# Tuning a nanobody against a DUF3572 protein

The starting design is a 117-residue nanobody that lies against the helices and loops of a DUF3572 domain-containing protein from Alphaproteobacteria, using mainly CDR2, CDR3 and its framework.

Target sequence: MDREKAEITALRALAYLAGNEKNLDRMMRETGIDPRDLATTGDSGEILAGILDFLLGHEDMLIDFCEHEKMDALTPARARRLLPGAPMEDY

Starting binder: EVQLVESGGGLVQPGRSLTLSCAASGFLSSNYVVGWYRQAPGKQRELVAAILIDFAIYADSVKGRFTISRDNAKNSIYLQMNSLRPEDTALYYCAALVPGGGGQDYWGQGTQVTVSS

This is the structural model for those sequences.
């Protein structure tokens, strides 16, 4: 997993959320992310990290996303670690 | 199947503008994430800008200078690049990400942008 693949994973998560207005609205409310406003203020890496944080905090959506994308269930967490604000590995 | 062809690259002086175009053959659904990536020599390919419906996301290094847009009537994606800098020198790729396609992505072959005195 490299940074490009992590960014692509988060963009796919955004597309998944955008396909259900209720899920998209919930993401925006819980994270404070508004992609229409963030195009002028936030860094793309920070926005994409926030989208993945939301998805990782909602296990039913995470599982559904991975099934629809035919993605290993650990992939969103791996992608998150390559985006800004990820905790350092302590091991 | 979608094929993407980039155009509009070239050699320009710092501070000038270029418009990149990406013509798609085949259907670009509104739920595809379309965008521009770039790769400078010796560097990893990085996201420049992406657009989904009316959501646009920009790398911090280009925010305020570059604008991504999509013209559904022309089945095309554009990148307006203003105030170009030498560090914008790269091969620029258009990409379309298909949701639910098992990782299906479409990539163009790239168009070179060189910003130099």
């Amino acid at each position: 997993m490299d940074r490009e693949k992590a960014e692509i994973t988060a963009l796919r998560a955004l597309a998944y959320l955008a396909g259900n207005e209720k899920n998209l609205d919930r993401m925006m409310r819980e994270t404070g992310i508004d992609p229409r406003d963030l195009a002028t203020t936030g860094d793309s890496g920070e926005i994409l990290a926030g989208i993945l944080d939301f998805l990782l905090g909602h296990e039913d959506m995470l599982i559904d996303f991975c099934e629809h994308e035919k993605m290993d269930a650990l992939t969103p967490a791996r992608a998150r670690r390559l985006l800004p604000g990820a905790p350092m590995e302590d091991y | 199947e979608v094929q993407l062809v980039e155009s509009g690259g070239g050699l320009v002086q710092p501070g000038r503008s270029l418009t990149l175009s990406c013509a798609a053959s085949g259907f670009l659904s509104s739920n595809y994430v379309v965008g521009w990536y770039r790769q400078a020599p010796g560097k990893q390919r990085e996201l420049v800008a992406a657009i989904l419906i009316d959501f646009a996301i920009y790398a911090d290094s280009v925010k305020g200078r570059f604008t991504i847009s999509r013209d559904n009537a022309k089945n095309s994606i554009y990148l307006q690049m203003n105030s170009l800098r030498p560090e914008d020198t790269a091969l620029y790729y258009c990409a379309a990400l298909v949701p639910g396609g098992g990782g299906q992505d479409y990539w163009g072959q790239g168009t070179q942008v060189t910003v130099s005195s």

Numbering runs sequentially along each chain, with no antibody scheme. Binder V33, A50 and L97 gather around target L11, while D54 and F55 in CDR2 lean on target R36. Binder R45 and D105 form salt bridges with target E4 and R12, respectively.

All structures and binding effects here are computed, and however plausible, none has been measured. Each variant changes the baseline, meaning the best binder so far, and is compared with it.

## 1. D54->W/L97->F

Binder D54 rests on target R36, and L97 in CDR3 on target I8 and L11. The modelled interface improves, and both changes enter the baseline. W54 spreads over target M28, P35 and R36, while F97 keeps the leucine's partners. The larger rings probably bury more nonpolar surface, though their contributions cannot be separated.

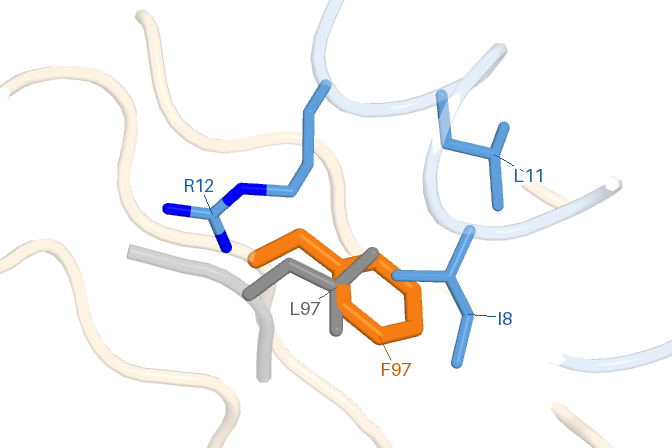
L97->F beside target I8, L11 and R12, with the old side chain gray, the new one orange and target residues blue. In every panel, a dashed line is a polar contact in that particular model; the text counts only contacts that most of the models share.

## 2. W54->Y/F55->L

W54 covers target M28, P35 and R36, and F55 sits among target L14, M27, M28, I33, P35 and I47. This variant scores below the baseline. Y54 keeps only target P35, and L55 loses target M27 and I47, suggesting that the smaller pair underfills this greasy patch.

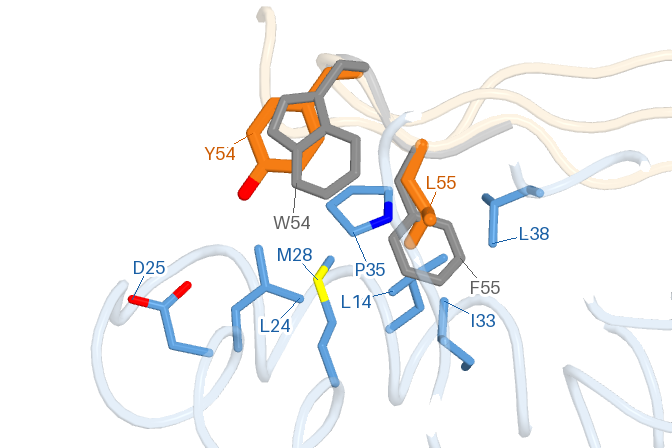
F55->L and W54->Y, with target residues including L14, M28, I33 and P35.

## 3. W54->M/I57->H

Here the tryptophan over target M28 and P35 changes along with I57, which touches target S44, I47 and L48. The pair is predicted to diminish binding sharply. H57 hydrogen-bonds to target E7 and S44, but M54 leaves target M28, the pose shifts, and binder R45 loses its salt bridge. New polar bonds apparently cannot repay the disrupted fit.

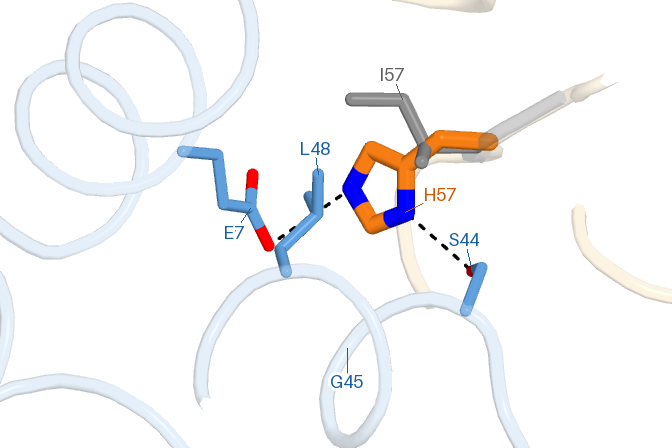
I57->H near target E7, S44 and L48, with the old binder laid onto the new pose.

## 4. I57->L/V98->L/G100->K

I57 lies against target S44, I47 and L48, while the backbones of V98 and G100 bond to target R12 and E69. The result is a poorer predicted binder. L57 loses target L48, K100 rests on target H68, and both backbone bonds disappear, as does one from binder G101. A disturbed CDR3 conformation is a plausible cause.

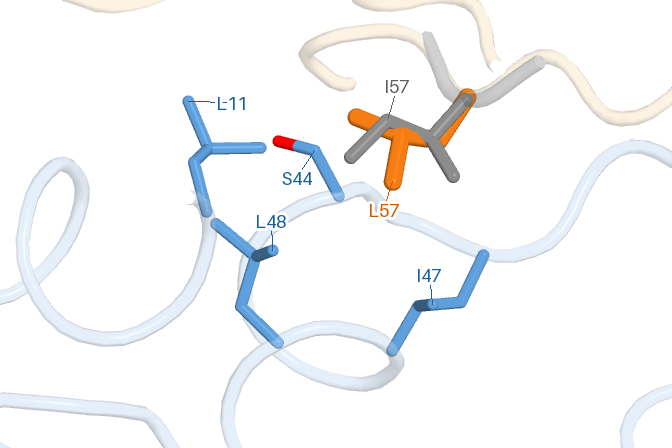
I57->L among target L11, S44, I47 and L48.

## 5. W54->V/F55->Y

Both CDR2 aromatics occupy the patch around target M28 and P35. With these replacements, the modelled interface deteriorates. V54 reaches only target R36, and Y55 lies on target L24, P35 and R36, away from the methionines. Valine may be too short, and the tyrosine hydroxyl may be awkward to bury.

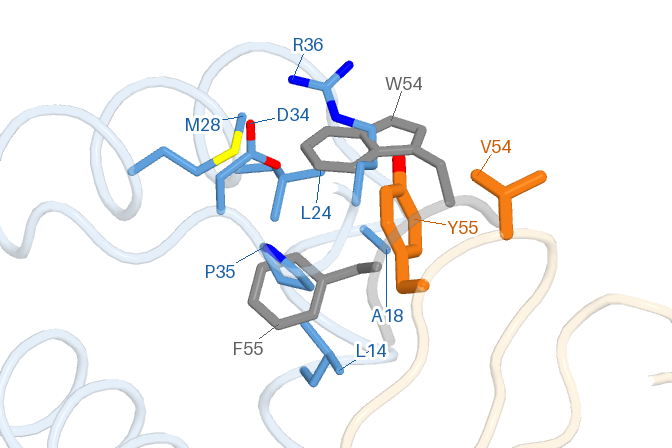
F55->Y and W54->V, with target L24, M28, P35 and R36 among the residues shown.

## 6. Y58->S/F97->Q/G101->E

Y58 and G101 make main-chain hydrogen bonds with target S44 and H68, and F97 covers target I8 and L11. These changes are predicted to be strongly deleterious. The binder shifts, S58 and E101 find no lasting partners, and Q97 only grazes target I8. Losing a hydrophobic anchor and backbone bonds together probably unseats it.

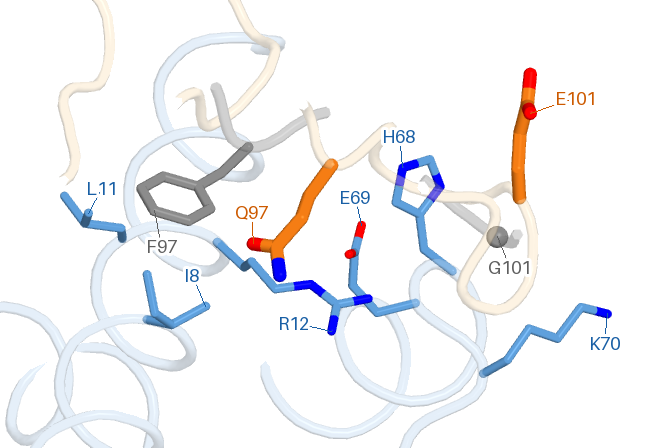
F97->Q and G101->E, with target I8, L11, H68 and E69 in view.

## 7. V33->A/L52->A/P99->S

V33 touches target L11, L52 spans target L14, A15 and A18, and P99 meets target A15. The combination is predicted to boost binding and becomes the baseline. The alanines retain target L11, L14 and A15, and S99 hydrogen-bonds to target H68 and E69. Binder Y37, A50 and I53 also gain contacts, so smaller side chains may let the target helix settle closer.

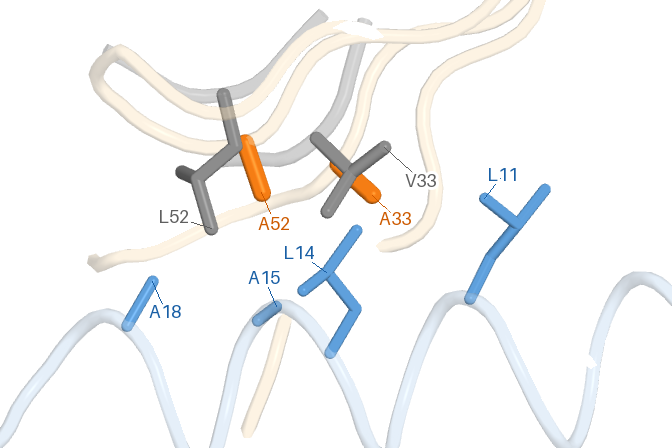
L52->A and V33->A facing target L11, L14, A15 and A18.

## 8. Q104->E

Q104 in CDR3 bonds to target R12 through its backbone. The change is predicted to be neutral and is not kept. E104 makes the same bond and adds no salt bridge, so the side chain seems to matter little despite the nearby positive charge.

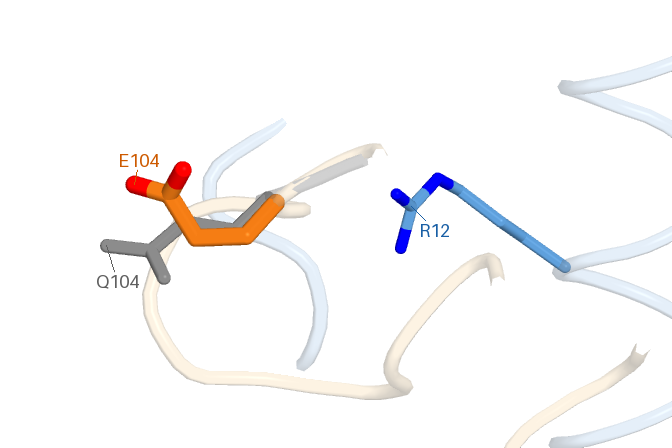
Q104->E next to target R12.

## 9. F55->L/I57->N/D105->A

F55 fills the patch around target L14 and M28, I57 contacts target S44, I47 and L48, and D105 pairs with target R12. The variant scores far below the baseline. No reliable placement of the binder emerges, so its contacts cannot be interpreted. Weakening hydrophobic packing while removing a salt bridge may be too much at once.

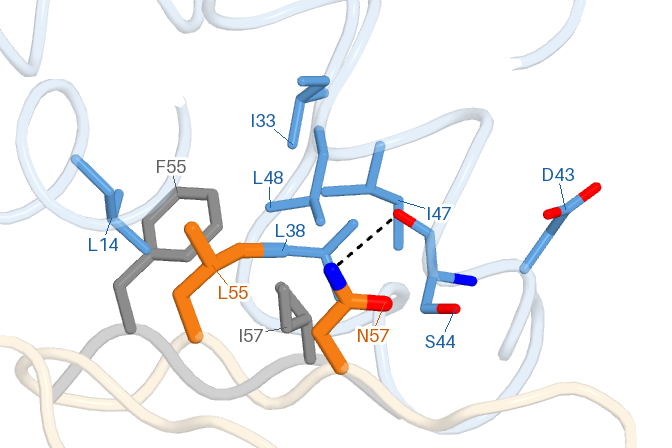
F55->L and I57->N, with target residues including L14, I33, S44 and L48.

## 10. Y32->N

Y32 in CDR1 only brushes target A15. Asparagine gives a better predicted binder and is carried forward. N32 is just as peripheral; elsewhere, binder D105 gains contact with target I8, and binder S99 loses its bond to target H68. These contacts do not clearly explain the gain.

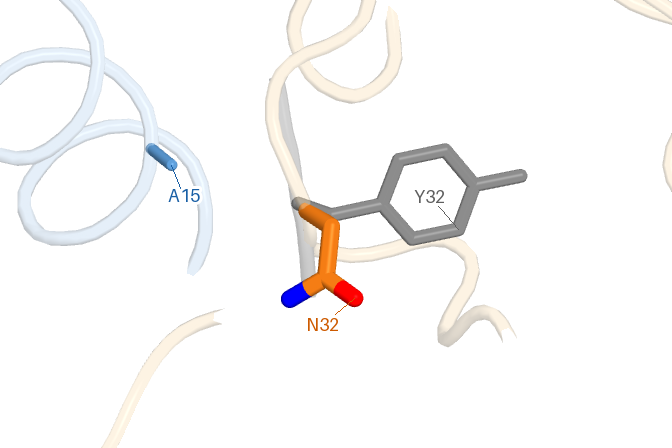
Y32->N beside target A15.

## 11. A56->L

A56 in CDR2 makes glancing contact with target P35. The modelled interface deteriorates severely. L56 hardly reaches target L38, while binder W54, I57 and D60 lose interactions with target R36, L48 and D43, respectively. The added bulk probably displaces its neighbours, so a residue with little contact is not necessarily free to grow.

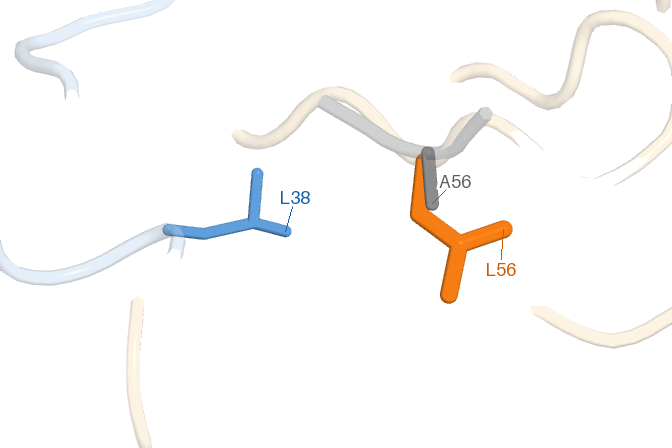
A56->L near target L38.

## 12. N31->G/F55->V

N31 skims target A15, whereas F55 nestles among target L14, L24, M27, M28, I33 and P35. Together the changes are predicted to diminish binding. G31 stays marginal, and V55 no longer reaches target M27, M28 or I33. The missing ring is the likelier cause, although glycine could also loosen CDR1.

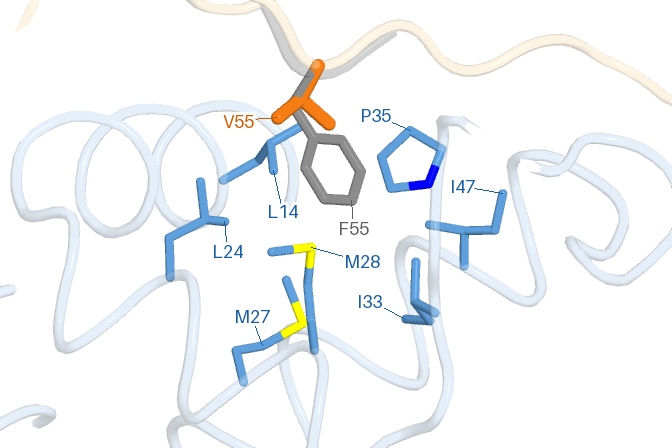
F55->V amid target L14, L24, M27, M28, I33, P35 and I47.

## 13. N31->F/A59->Q

Both residues sit at the margins, N31 by target A15 and A59 by target D43 and S44. This is a much poorer predicted binder. Neither replacement gains a firm contact, binder A33 leaves target L11, and binder Y37 leaves target E4 and E7. Extra bulk may disturb the seating, but it is unclear which change is responsible.

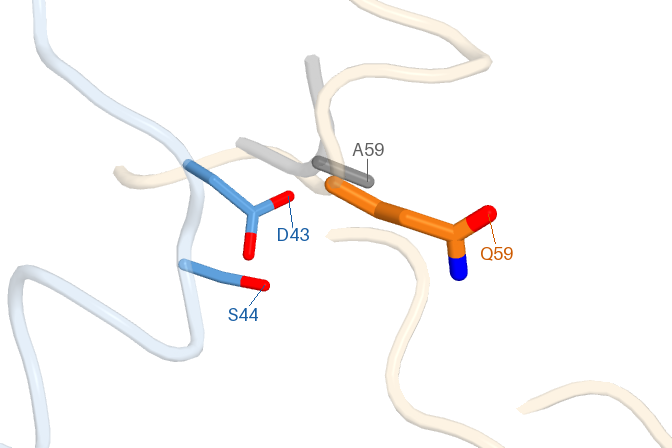
A59->Q alongside target D43 and S44.

## 14. Y58->Q/S99->Y/G100->N

The backbones of Y58 and G100 bond to target S44 and E69, while S99 lightly touches target R12, H68 and E69. The set is predicted to be highly deleterious. Both bonds survive, and Y99 even gains packing against target Y16 and H68. However, binder A52, D60 and D105 lose interactions, hinting that the local gain costs the wider fit.

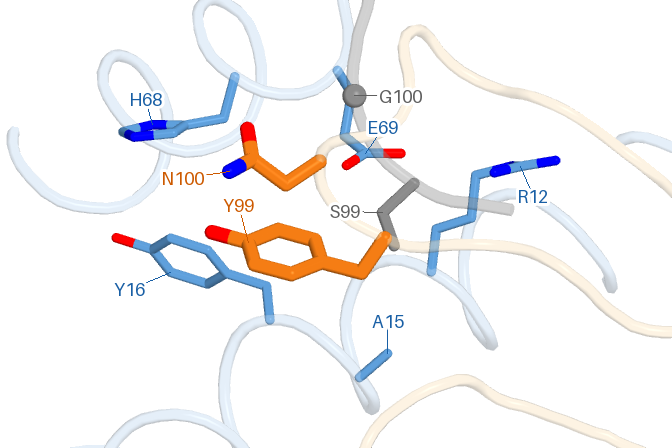
S99->Y and G100->N near target R12, A15, Y16, H68 and E69.

## 15. I57->L

I57, still against target S44, I47 and L48, now changes alone. The variant scores about level with the baseline, so isoleucine stays. L57 keeps the same partners, as suits a similarly sized aliphatic residue. This points toward the CDR3 changes as the problem in variant 4, though the baseline has since changed.

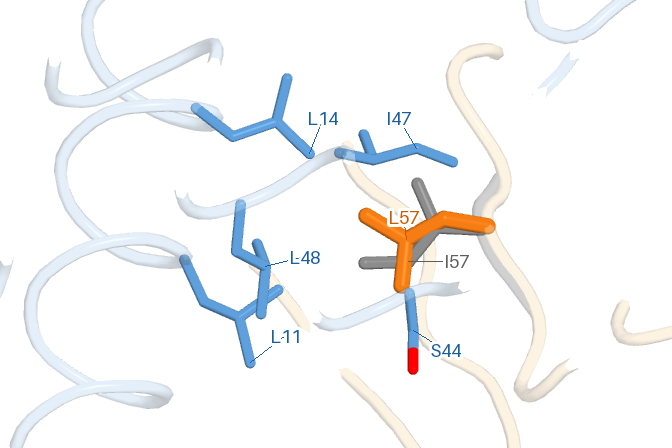
I57->L with target L11, L14, S44, I47 and L48.

## 16. V98->I/D105->T

V98 bonds to target R12 through its backbone, and D105 forms a salt bridge with that arginine while touching target I8. Predicted binding is essentially unchanged, and the baseline stands. Both new residues make only faint contact, and binder F97 and Q104 also let go of target R12. That network may contribute little overall, perhaps because water competes for it.

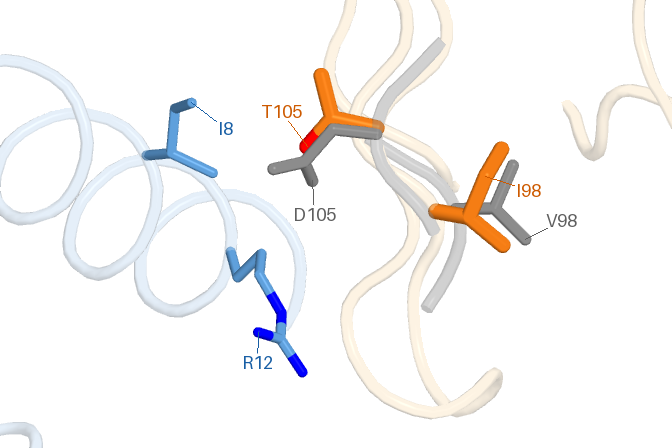
D105->T and V98->I by target I8 and R12.

## 17. Y58->N/F97->T

Y58 pairs with the backbone of target S44, and F97 lies across target I8, L11 and R12. The modelled interface deteriorates greatly. N58 preserves the backbone bond, but T97 retains only target R12, and binder Y37 loses target E4 and E7. Lost hydrophobic packing is a likely cause, though removing the Y58 ring may also count.

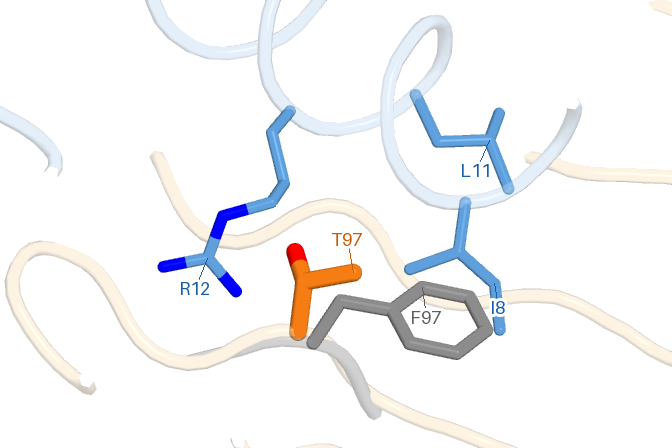
F97->T opposite target I8, L11 and R12.

## 18. W54->Y/I57->T/F97->I

W54 covers target L24, M28, P35 and R36; I57 meets target S44, I47 and L48; and F97 spans target I8, L11 and R12. The variant scores below the baseline. Y54 gives up target L24 and R36, T57 target I47 and L48, and I97 target I8. The cost probably reflects thinner coverage across these sites.

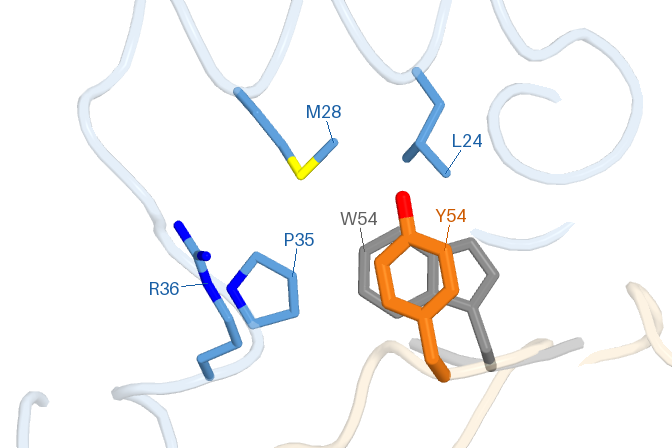
W54->Y over target L24, M28, P35 and R36.

## 19. W54->D/F97->L/G103->E

W54, on the target M28 patch, and F97, by target L11, return to their starting identities, while G103 changes at the edge of target R12. The combination is predicted to be deleterious. L97 keeps its partners, but D54 merely skirts target R36, E103 makes little contact, and binder D105 loses its salt bridge. The lost tryptophan packing is the most evident explanation, though it is not isolated.

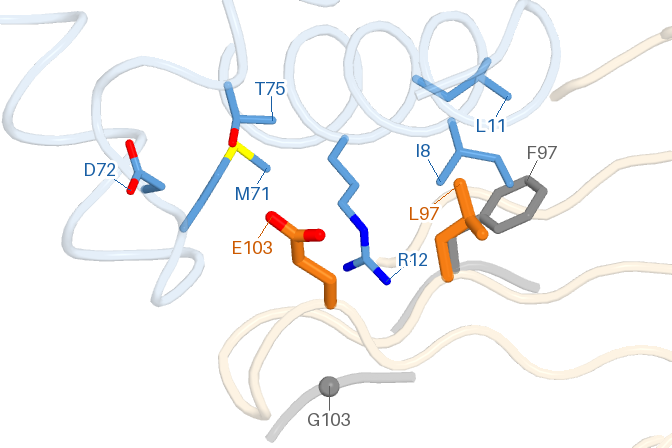
F97->L and G103->E, with target I8, L11, R12 and T75 among those drawn.

## The final design and what the target wants

The overall best is variant 10, carrying Y32->N/V33->A/L52->A/D54->W/L97->F/P99->S. It is a far better predicted binder than the start, and its interface is modelled with confidence.

Final binder: EVQLVESGGGLVQPGRSLTLSCAASGFLSSNNAVGWYRQAPGKQRELVAAIAIWFAIYADSVKGRFTISRDNAKNSIYLQMNSLRPEDTALYYCAAFVSGGGGQDYWGQGTQVTVSS

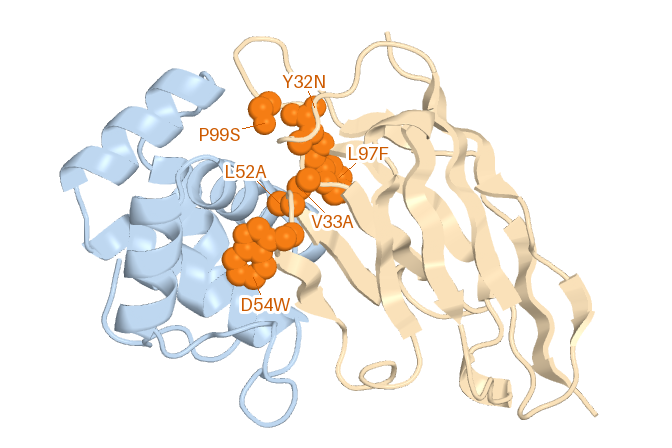
The whole final complex, with the target pale blue, the binder pale orange and side chains that differ from the start as orange spheres.

The predictions favor large aromatics on the target's nonpolar patches: binder W54 and F55 around target L24, M28 and P35, and binder F97 across target I8 and L11. Binder position 57 suits isoleucine or leucine against target I47 and L48. Small residues are favored at binder 33, 52 and 99, near the target helix bearing L11 and A15. Most of these preferences come from combined changes, whereas the advantage of binder N32 is isolated but unexplained.

Polar contacts surround this core, linking binder Y37 and R45 to target E7 and E4, binder Y58, D60 and K63 to the target stretch from T41 to S44, and binder G100 to target E69. The predictions favor leaving these undisturbed, while the bonds to target R12 appear more dispensable.

They argue against shrinking the hydrophobic anchors or making them polar, against leucine in place of binder A56, and, less certainly, against bulk at binder 31, 59, 99 and 100 or replacing Y58. Above all, they favor changes that preserve the seating of the whole binder over those that add a local contact at its expense.